Researcher: The target is an IS110 family transposase from Actinomycetes, and the sequence may be only one of its domains.
Target sequence: MATTAPRLNALLGVGPDVAGQLLATAGDNPDRLHSEAALAHLCGAAPIPASSGRTNRHRLNRGGDRAANKALYTIALCRLRHDPRTRAYTERRTTQGLSKKEIIRCLKRYIIREVHTALLADLAALTT
Starting binder sequence: MSLTRKQEMQLRLQGIWARVEEKYGGRSLSEEERKELYREVVRKYRKIVAEYLPNAGEIERELLRAVDRGDLKNLDEARAAFRRIIEKAAQ

Computed backbone of the complex, before any changes:
Amino acid sequence: MATTAPRLNALLGVGPDVAGQLLATAGDNPDRLHSEAALAHLCGAAPIPASSGRTNRHRLNRGGDRAANKALYTIALCRLRHDPRTRAYTERRTTQGLSKKEIIRCLKRYIIREVHTALLADLAALTT
Amino acid sequence: MSLTRKQEMQLRLQGIWARVEEKYGGRSLSEEERKELYREVVRKYRKIVAEYLPNAGEIERELLRAVDRGDLKNLDEARAAFRRIIEKAAQ
Repeated sequence: MATTAPRLNALLGVGPDVAGQLLATAGDNPDRLHSEAALAHLCGAAPIPASSGRTNRHRLNRGGDRAANKALYTIALCRLRHDPRTRAYTERRTTQGLSKKEIIRCLKRYIIREVHTALLADLAALTT
Repeated sequence: MSLTRKQEMQLRLQGIWARVEEKYGGRSLSEEERKELYREVVRKYRKIVAEYLPNAGEIERELLRAVDRGDLKNLDEARAAFRRIIEKAAQ
């Protein structure tokens, strides 16, 4: 696993199990790698547009990727435990008035950006 | 940021191995159990490769020959051997 996706595995909080889940999810939905937003929707971390109203439905998450969403949460918790930059970010956002839930959602979006970049870089290295 | 056709194929093939590793990673398999597992992976490879490359039947036979040699001792070796075969066929 690590030798197949070294950049993905190098991300803080991404061990073999989490990397495997993200690779399985991406491999089942390759069309969703065309943008960060598409990957975020697949993993249940998409932002909700302010102008369209909000529902608490799980339809965006029903894309079958609750496992990927759980993987993102696992990374976020690992970073909260082990990464001073993540803790500093969390303290700052708490001072700005965000709830723990909102902060976790923000962390997942940052993690998705990193995952998307790493997946593409690993794929590019594989096909040279 | 679009994936090339080759990248898309490779991502789907990596997904197969991710699923296999989830199910069989860390398990001790006999040589015969490993070969049976690798033949199952070859069937999945054939279906995907046929969508992207013209010689899926020949590629399948080459993958099966690699399995039958009996020298793929773990999942990492099998994945690497299969990848080399696909890369050669995709050039």
Both the complexes and the effect of each edit here are computed, read from a structure prediction model's confidence in the interface and not measured in a laboratory. The first step is Glu8→Lys, in the binder's first helix. What does it do?

Modeller: It is predicted to bind much more weakly, so Glu8 stays. In the starting design, Glu8 lies against the target's Pro30. With Lys8, the model no longer settles on a position for the binder here. The edit reverses a charge, which probably doesn't suit this spot, though the contacts don't show why.

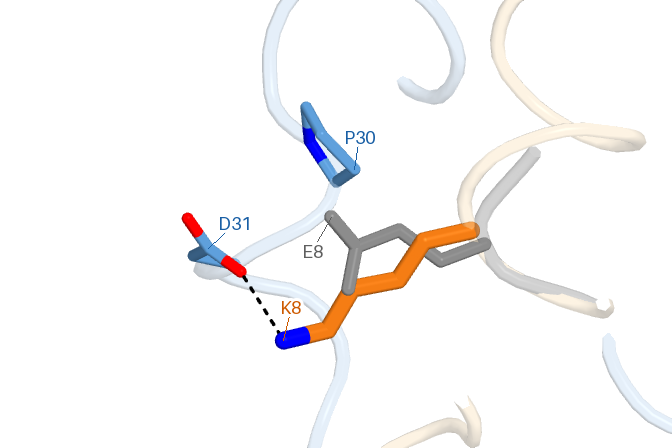
Glu8→Lys in close-up, with target residues Pro30 and Asp31; the old side chain is gray, the new one orange and the target's residues blue. The close-ups each come from a single predicted structure, whose polar contacts are dashed; the text goes by what most predictions agree on, which may be fewer bonds.

Researcher: Next is Gln14→Leu, two turns further along the same helix. What was Gln14 doing, and how does Leu compare?

Modeller: The edit is predicted to bind more tightly, and Leu14 joins the running best. Gln14 hydrogen-bonds to the backbone of the target's Thr4 and also touches Leu126. Leu14 gives up that hydrogen bond and rests against Thr4. A greasy side chain probably suits this largely nonpolar neighborhood better than a polar one.

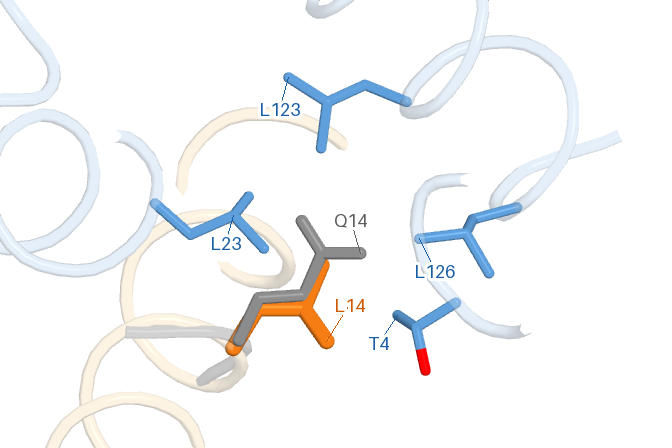
Gln14→Leu, with target residues Thr4, Leu23, Leu123 and Leu126.

Researcher: The following step makes two edits together, Leu11→Gln and Glu21→Arg. Both are in helix 1. Where does that leave the design?

Modeller: Predicted binding is much weaker, and neither edit is kept. Leu11 sits among the target's Ala26, Gly27, Pro30, Leu33 and Leu123, while Glu21 has no steady contact in the running best. Neither new side chain gets a reliable placement. Putting polar Gln into a nonpolar pocket is a likely problem, but the pair can't be separated here.

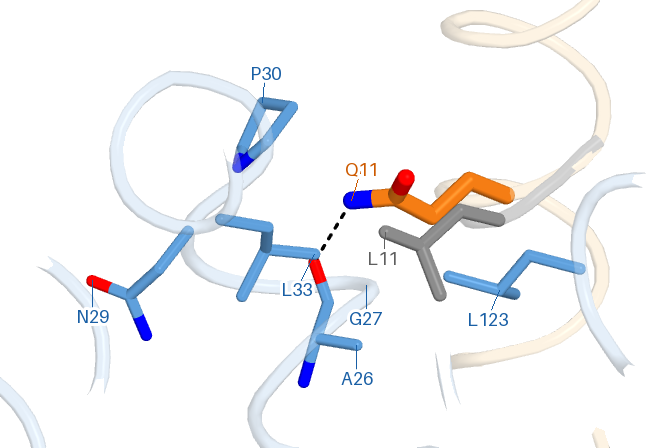
The Leu11→Gln site, with target residues Ala26, Gly27, Asn29, Pro30, Leu33 and Leu123.

Researcher: What about Gly15→Asp? Glycine has no side chain to lose.

Modeller: This one is predicted to bind much more weakly, and Gly15 remains. Gly15 only grazes the target's Leu23, Ala24 and Gly27, so the helix runs close to the target there. Asp15 has no dependable pose. The added bulk, the negative charge or both may be unwelcome at such a close approach.

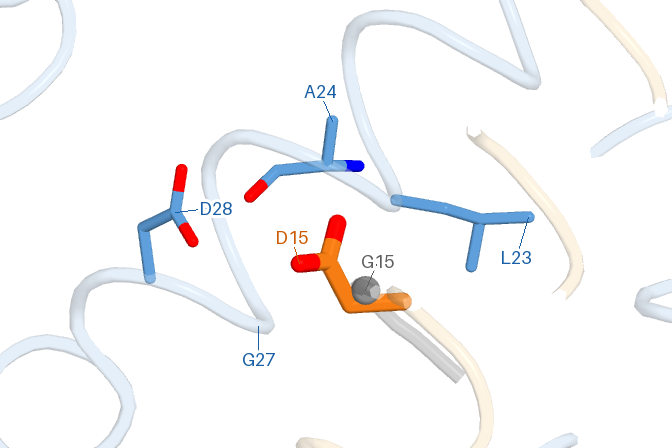
Gly15→Asp, with target residues Leu23, Ala24, Gly27 and Asp28.

Researcher: Arg12→Ala trims a long side chain in helix 1. Does Arg12 matter?

Modeller: The predictions say it does: the edit is expected to bind much more weakly, and Arg12 stays. Arg12 lies along the target's Pro30. Ala12 keeps only a faint touch on Pro30 and Gly27. The likely reason is lost reach, since Ala is too short to cover the same surface.

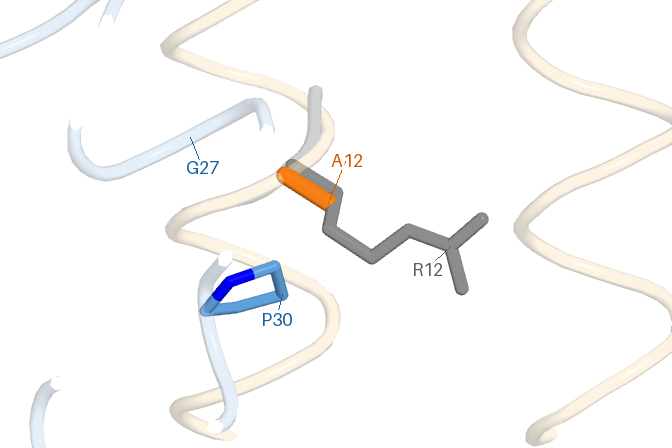
Arg12→Ala, with target residues Gly27 and Pro30.

Researcher: Leu11→Pro returns to position 11, this time alone. What happens?

Modeller: Much weaker binding is predicted, and Leu11 is retained. Leu11 fills the space between Ala26, Gly27, Pro30, Leu33 and Leu123 of the target, whereas Pro11 can't be placed with confidence. Proline is nonpolar, but it fits poorly inside a helix, so it may disturb helix 1 itself.

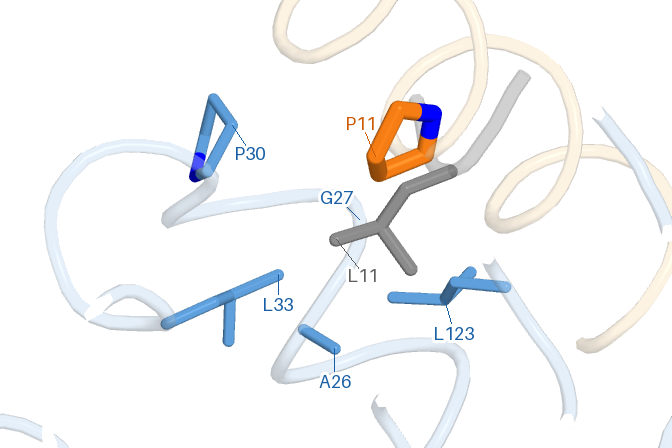
Leu11→Pro, with target residues Ala26, Gly27, Pro30, Leu33 and Leu123.

Researcher: Then a pair in helix 1, Leu11→Val with Ala18→Arg. How does it fare?

Modeller: It is predicted to bind much more weakly, so both positions revert. Leu11 has the contacts just described, and Ala18 nestles against the target's Gly20, Leu23 and Ala24. Neither Val11 nor Arg18 settles. Arg is far larger than Ala and charged, which may be the greater strain, but the step doesn't isolate either edit.

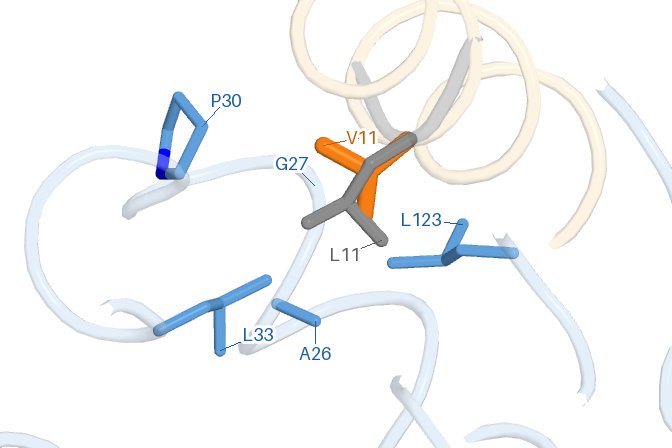
The Leu11→Val site, with target residues Ala26, Gly27, Pro30, Leu33 and Leu123.

Researcher: Gln7→Asn shortens a side chain near the start of helix 1 but keeps its amide. Is that tolerated?

Modeller: No, predicted binding drops heavily, and Gln7 is kept. Gln7 rests on the target's Thr127. Asn7 is modelled with a hydrogen bond to that same threonine, so the local contact looks no poorer. The contacts don't explain this result.

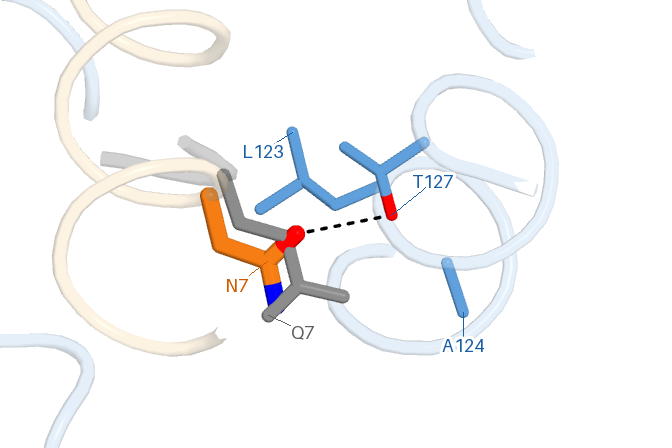
Gln7→Asn, with target residues Leu123, Ala124 and Thr127.

Researcher: Next come Leu11→Gly and Leu14→Trp together, on the running best that already carries Leu14. What is the result?

Modeller: The double edit is predicted to bind much more weakly, and neither change is adopted. Leu11 loses its whole side chain at the spot facing Pro30 and Leu33, and Leu14, which touches Thr4, becomes a bulky aromatic. Neither replacement has a trustworthy position. Emptying the pocket at 11 is a plausible cause, but Trp14 could contribute as much.

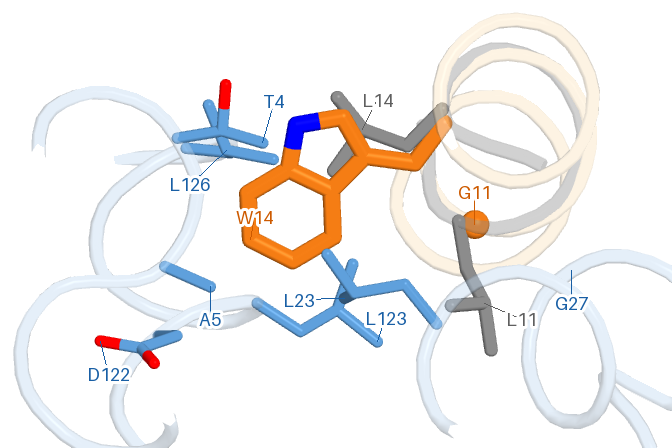
Leu14→Trp and Leu11→Gly, with target residues Thr4, Ala5, Leu23, Gly27, Asp122, Leu123 and Leu126.

Researcher: And Leu11→Glu, as a single edit?

Modeller: Again binding is predicted to be much weaker, and Leu11 stands. The nonpolar contacts with Ala26, Gly27, Pro30, Leu33 and Leu123 give way to a side chain the model can't place. A negative charge is probably costly among such greasy target residues.

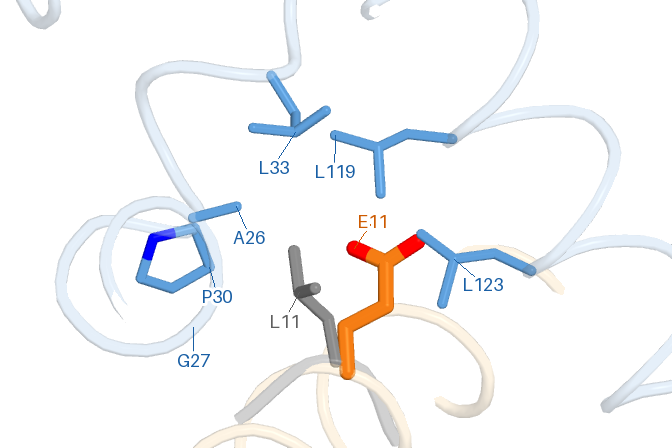
Leu11→Glu, the variant laid onto the earlier design's pose, with target residues Ala26, Gly27, Pro30, Leu33, Leu119 and Leu123.

Researcher: Leu3→Arg moves to the loop before helix 1. What does Leu3 do there?

Modeller: Leu3→Arg is predicted to bind more weakly, though the drop is less severe than at position 11, and Leu3 remains. Leu3 sits against the target's Leu33 and Leu123. Arg3 instead brushes Thr127 and Thr128. The likely loss is a nonpolar contact that a charged side chain doesn't replace.

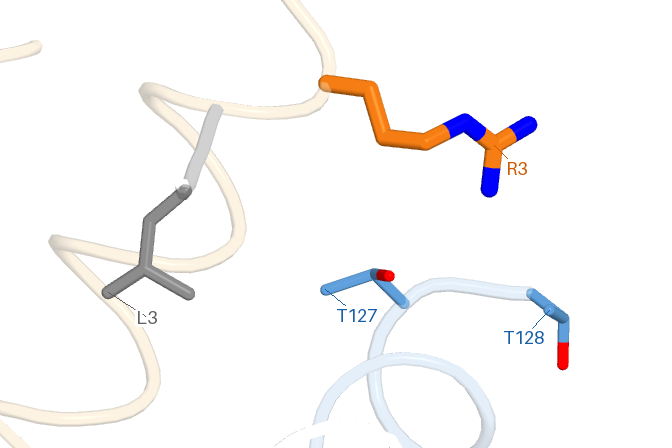
Leu3→Arg, the old binder laid onto the new pose, with target residues Thr127 and Thr128.

Researcher: Lys6→Asn is at the start of helix 1. Does it change anything?

Modeller: Hardly: predicted binding is about the same, and the running best keeps Lys6. Lys6 lies on the target's Thr127, and the shorter Asn6 only skims it. That contact seems to carry little weight.

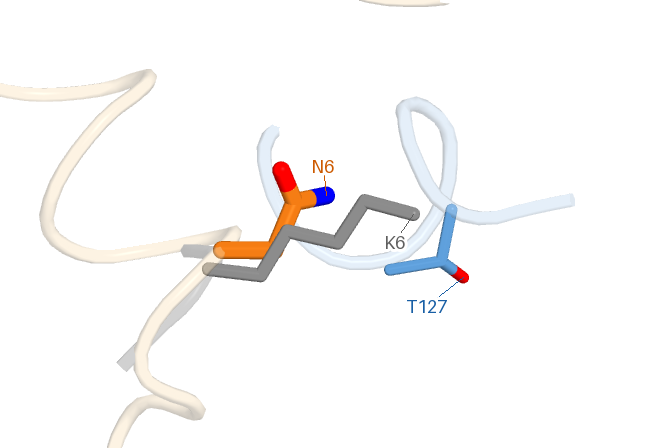
Lys6→Asn, with target residue Thr127.

Researcher: Leu11→Trp keeps position 11 nonpolar but makes it much larger. Does size matter?

Modeller: It appears to. The edit is predicted to bind much more weakly, and Leu11 is kept. Leu11 already touches Ala26, Gly27, Pro30, Leu33 and Leu123, while Trp11 finds no settled position. Trp is probably too big for the space Leu fills.

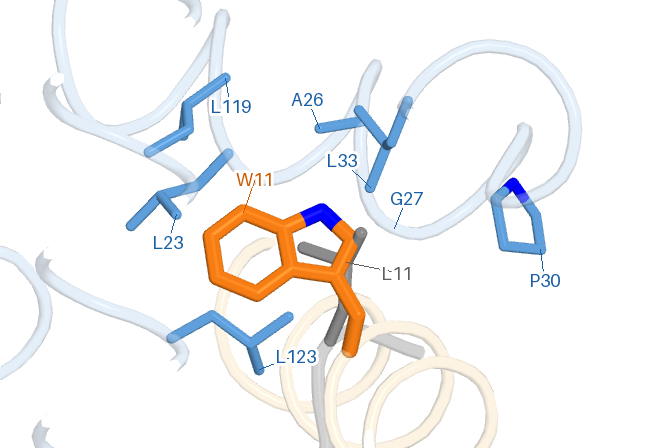
Leu11→Trp, with target residues Leu23, Ala26, Gly27, Pro30, Leu33, Leu119 and Leu123.

Researcher: Arg79→Ala is in helix 4, on a different part of the binder. What is lost?

Modeller: Little, by prediction: binding comes out about the same, and Arg79 stays in the running best. Arg79 hydrogen-bonds to the target's Thr4, while Ala79 has no steady contact. That hydrogen bond seems to add little in this context.

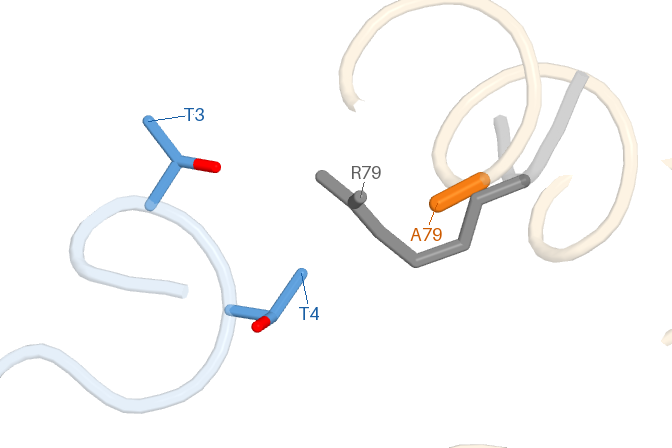
Arg79→Ala, with target residues Thr3 and Thr4.

Researcher: Arg12→Asp revisits position 12 with the opposite charge. How does it compare?

Modeller: It is predicted to bind much more weakly, as Ala12 is, and Arg12 is retained. Arg12's contact with Pro30 is replaced by a side chain without a reliable pose. Asp, like Ala, is much shorter than Arg, so lost reach may again be involved, with the charge reversal a possible addition.

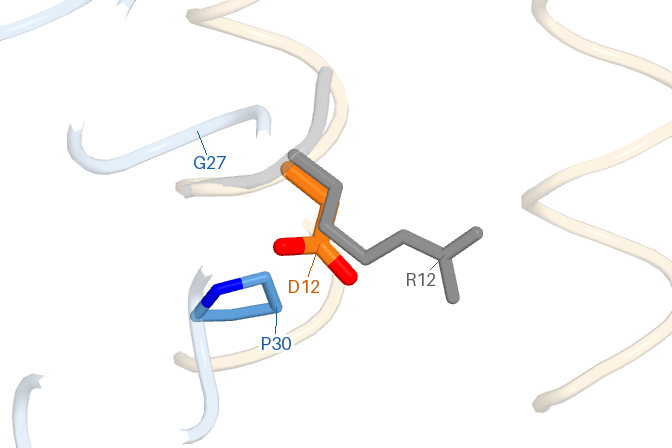
Arg12→Asp, the variant laid onto the earlier design's pose, with target residues Gly27 and Pro30.

Researcher: The next step pairs Gln10→Asn in helix 1 with Glu87→Arg in helix 4. What do they do together?

Modeller: Together they are predicted to bind more tightly, and both enter the running best. Gln10 has no steady contact, and Asn10 just grazes the target's Leu126 and Thr127. Glu87 barely reaches Leu126, whereas Arg87 hydrogen-bonds to the backbone of Thr128. That new bond is a plausible source of the gain, but the two edits aren't tested apart.

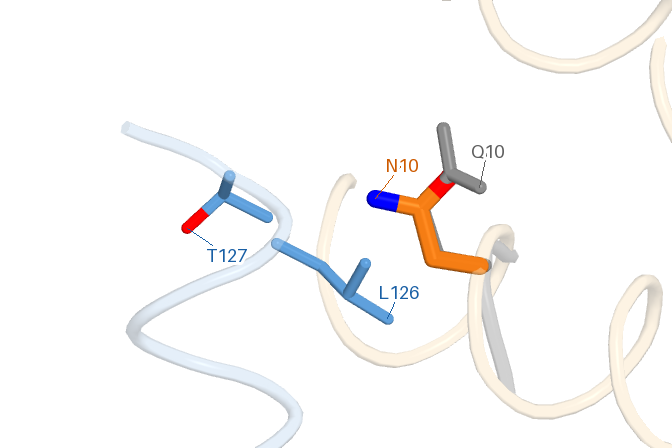
The Gln10→Asn site, with target residues Leu126 and Thr127.

Researcher: Leu14→Tyr puts an aromatic ring at position 14. Does it improve on Leu?

Modeller: No, it is predicted to bind much more weakly, and Leu14 stays. Tyr14 still touches Thr4 and Leu126, as Leu14 does, and Asn10 even gains a hydrogen bond to Thr127. Elsewhere, the binder's Met1 loses Leu120 and Arg79 loses its packing on Thr4. Tyr's extra size may force small shifts, but the contacts only partly account for so large a drop.

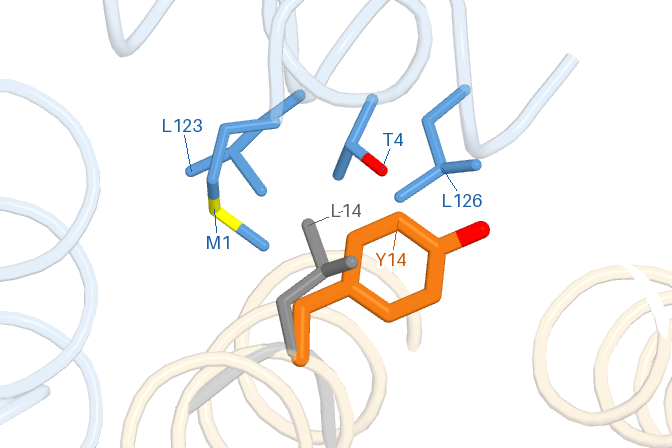
Leu14→Tyr, with target residues Met1, Thr4, Leu123 and Leu126.

Researcher: Arg83→Phe, in helix 4, swaps a charge for an aromatic ring. What follows?

Modeller: The edit is predicted to bind more tightly, and Phe83 is carried forward. Arg83 touches Leu126 and hydrogen-bonds to its backbone. Phe83 gives up that bond but lies against both Thr4 and Leu126. Asn10 now also contacts Leu126 and hydrogen-bonds to Thr127, and Arg79 reaches the target's Met1. A nonpolar ring probably suits Leu126 better than a charged group.

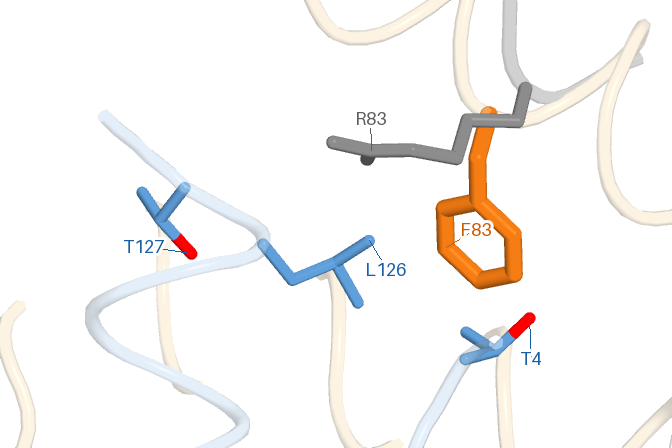
Arg83→Phe, with target residues Thr4, Leu126 and Thr127.

Researcher: Asn10→Tyr enlarges position 10. Does the ring help here too?

Modeller: It is predicted to bind more weakly, so Asn10 remains. Tyr10 still lies on Leu126 and Thr127 but loses the hydrogen bond to Thr127. Leu14 shifts from Leu126 to Leu23, even as Leu11 and Arg87 each gain a contact. The bulkier ring may be crowding its neighbors.

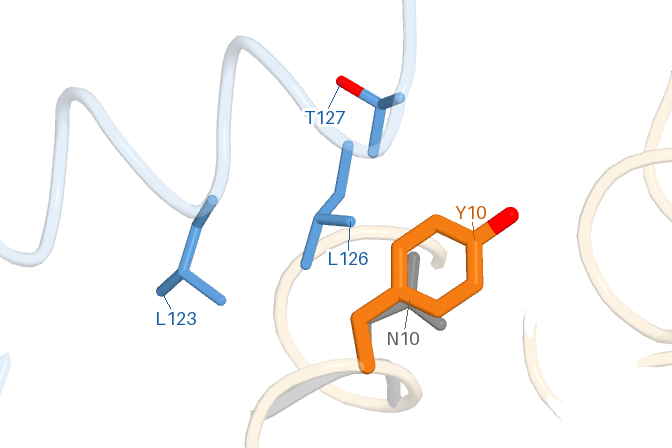
Asn10→Tyr, with target residues Leu123, Leu126 and Thr127.

Researcher: Which design stands at the end?

Modeller: The one with Gln14→Leu, Gln10→Asn, Glu87→Arg and Arg83→Phe. It is predicted to bind far more tightly than the starting design, with a confidently modelled interface.
Final binder sequence: MSLTRKQEMNLRLLGIWARVEEKYGGRSLSEEERKELYREVVRKYRKIVAEYLPNAGEIERELLRAVDRGDLKNLDEARAAFFRIIRKAAQ

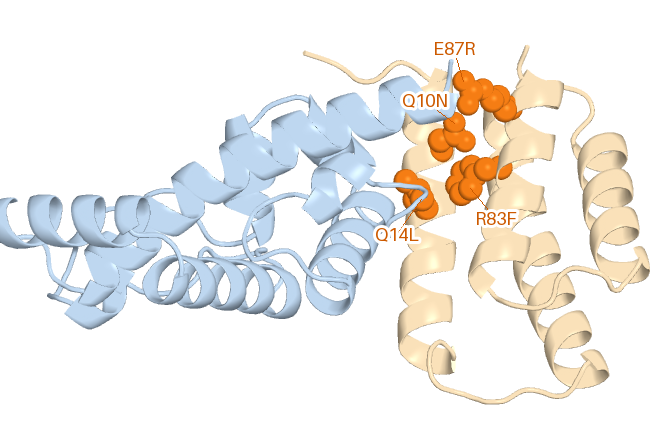
The whole final complex, target pale blue and binder pale orange, with the side chains that differ from the start as orange spheres.

Researcher: So what does this target want from a binder?

Modeller: The predictions favor a nonpolar core on helix 1. Position 11 wants Leu, facing Ala26, Gly27, Pro30, Leu33 and Leu123: Pro, Glu and Trp each fail alone, and Gln, Val and Gly fail in pairs. Position 14 also favors Leu, over both Gln and Tyr. Leu3 supports this core from the loop, where a charge is unfavorable.

Around it, Arg12 needs its length along Pro30, and Glu8 shouldn't become Lys. Gly15 is best left without a side chain, at least not Asp. Gln7 is sensitive for reasons the contacts don't reveal. Small Ala18 fits its site, though Arg18 is tried only alongside another edit.

Near the target's Thr4 and Leu126, helix 4 favors aromatic Phe83 over Arg. Arg87 offers hydrogen bonds around Thr128, and Asn10 is preferred to Tyr, but the first gain at 10 and 87 is shared. Lys6 and Arg79 look more forgiving, as each tolerates a smaller side chain in the backgrounds tried. What to avoid, then, is charge or excess bulk in the Leu11 pocket, and large aromatics at 10 and 14.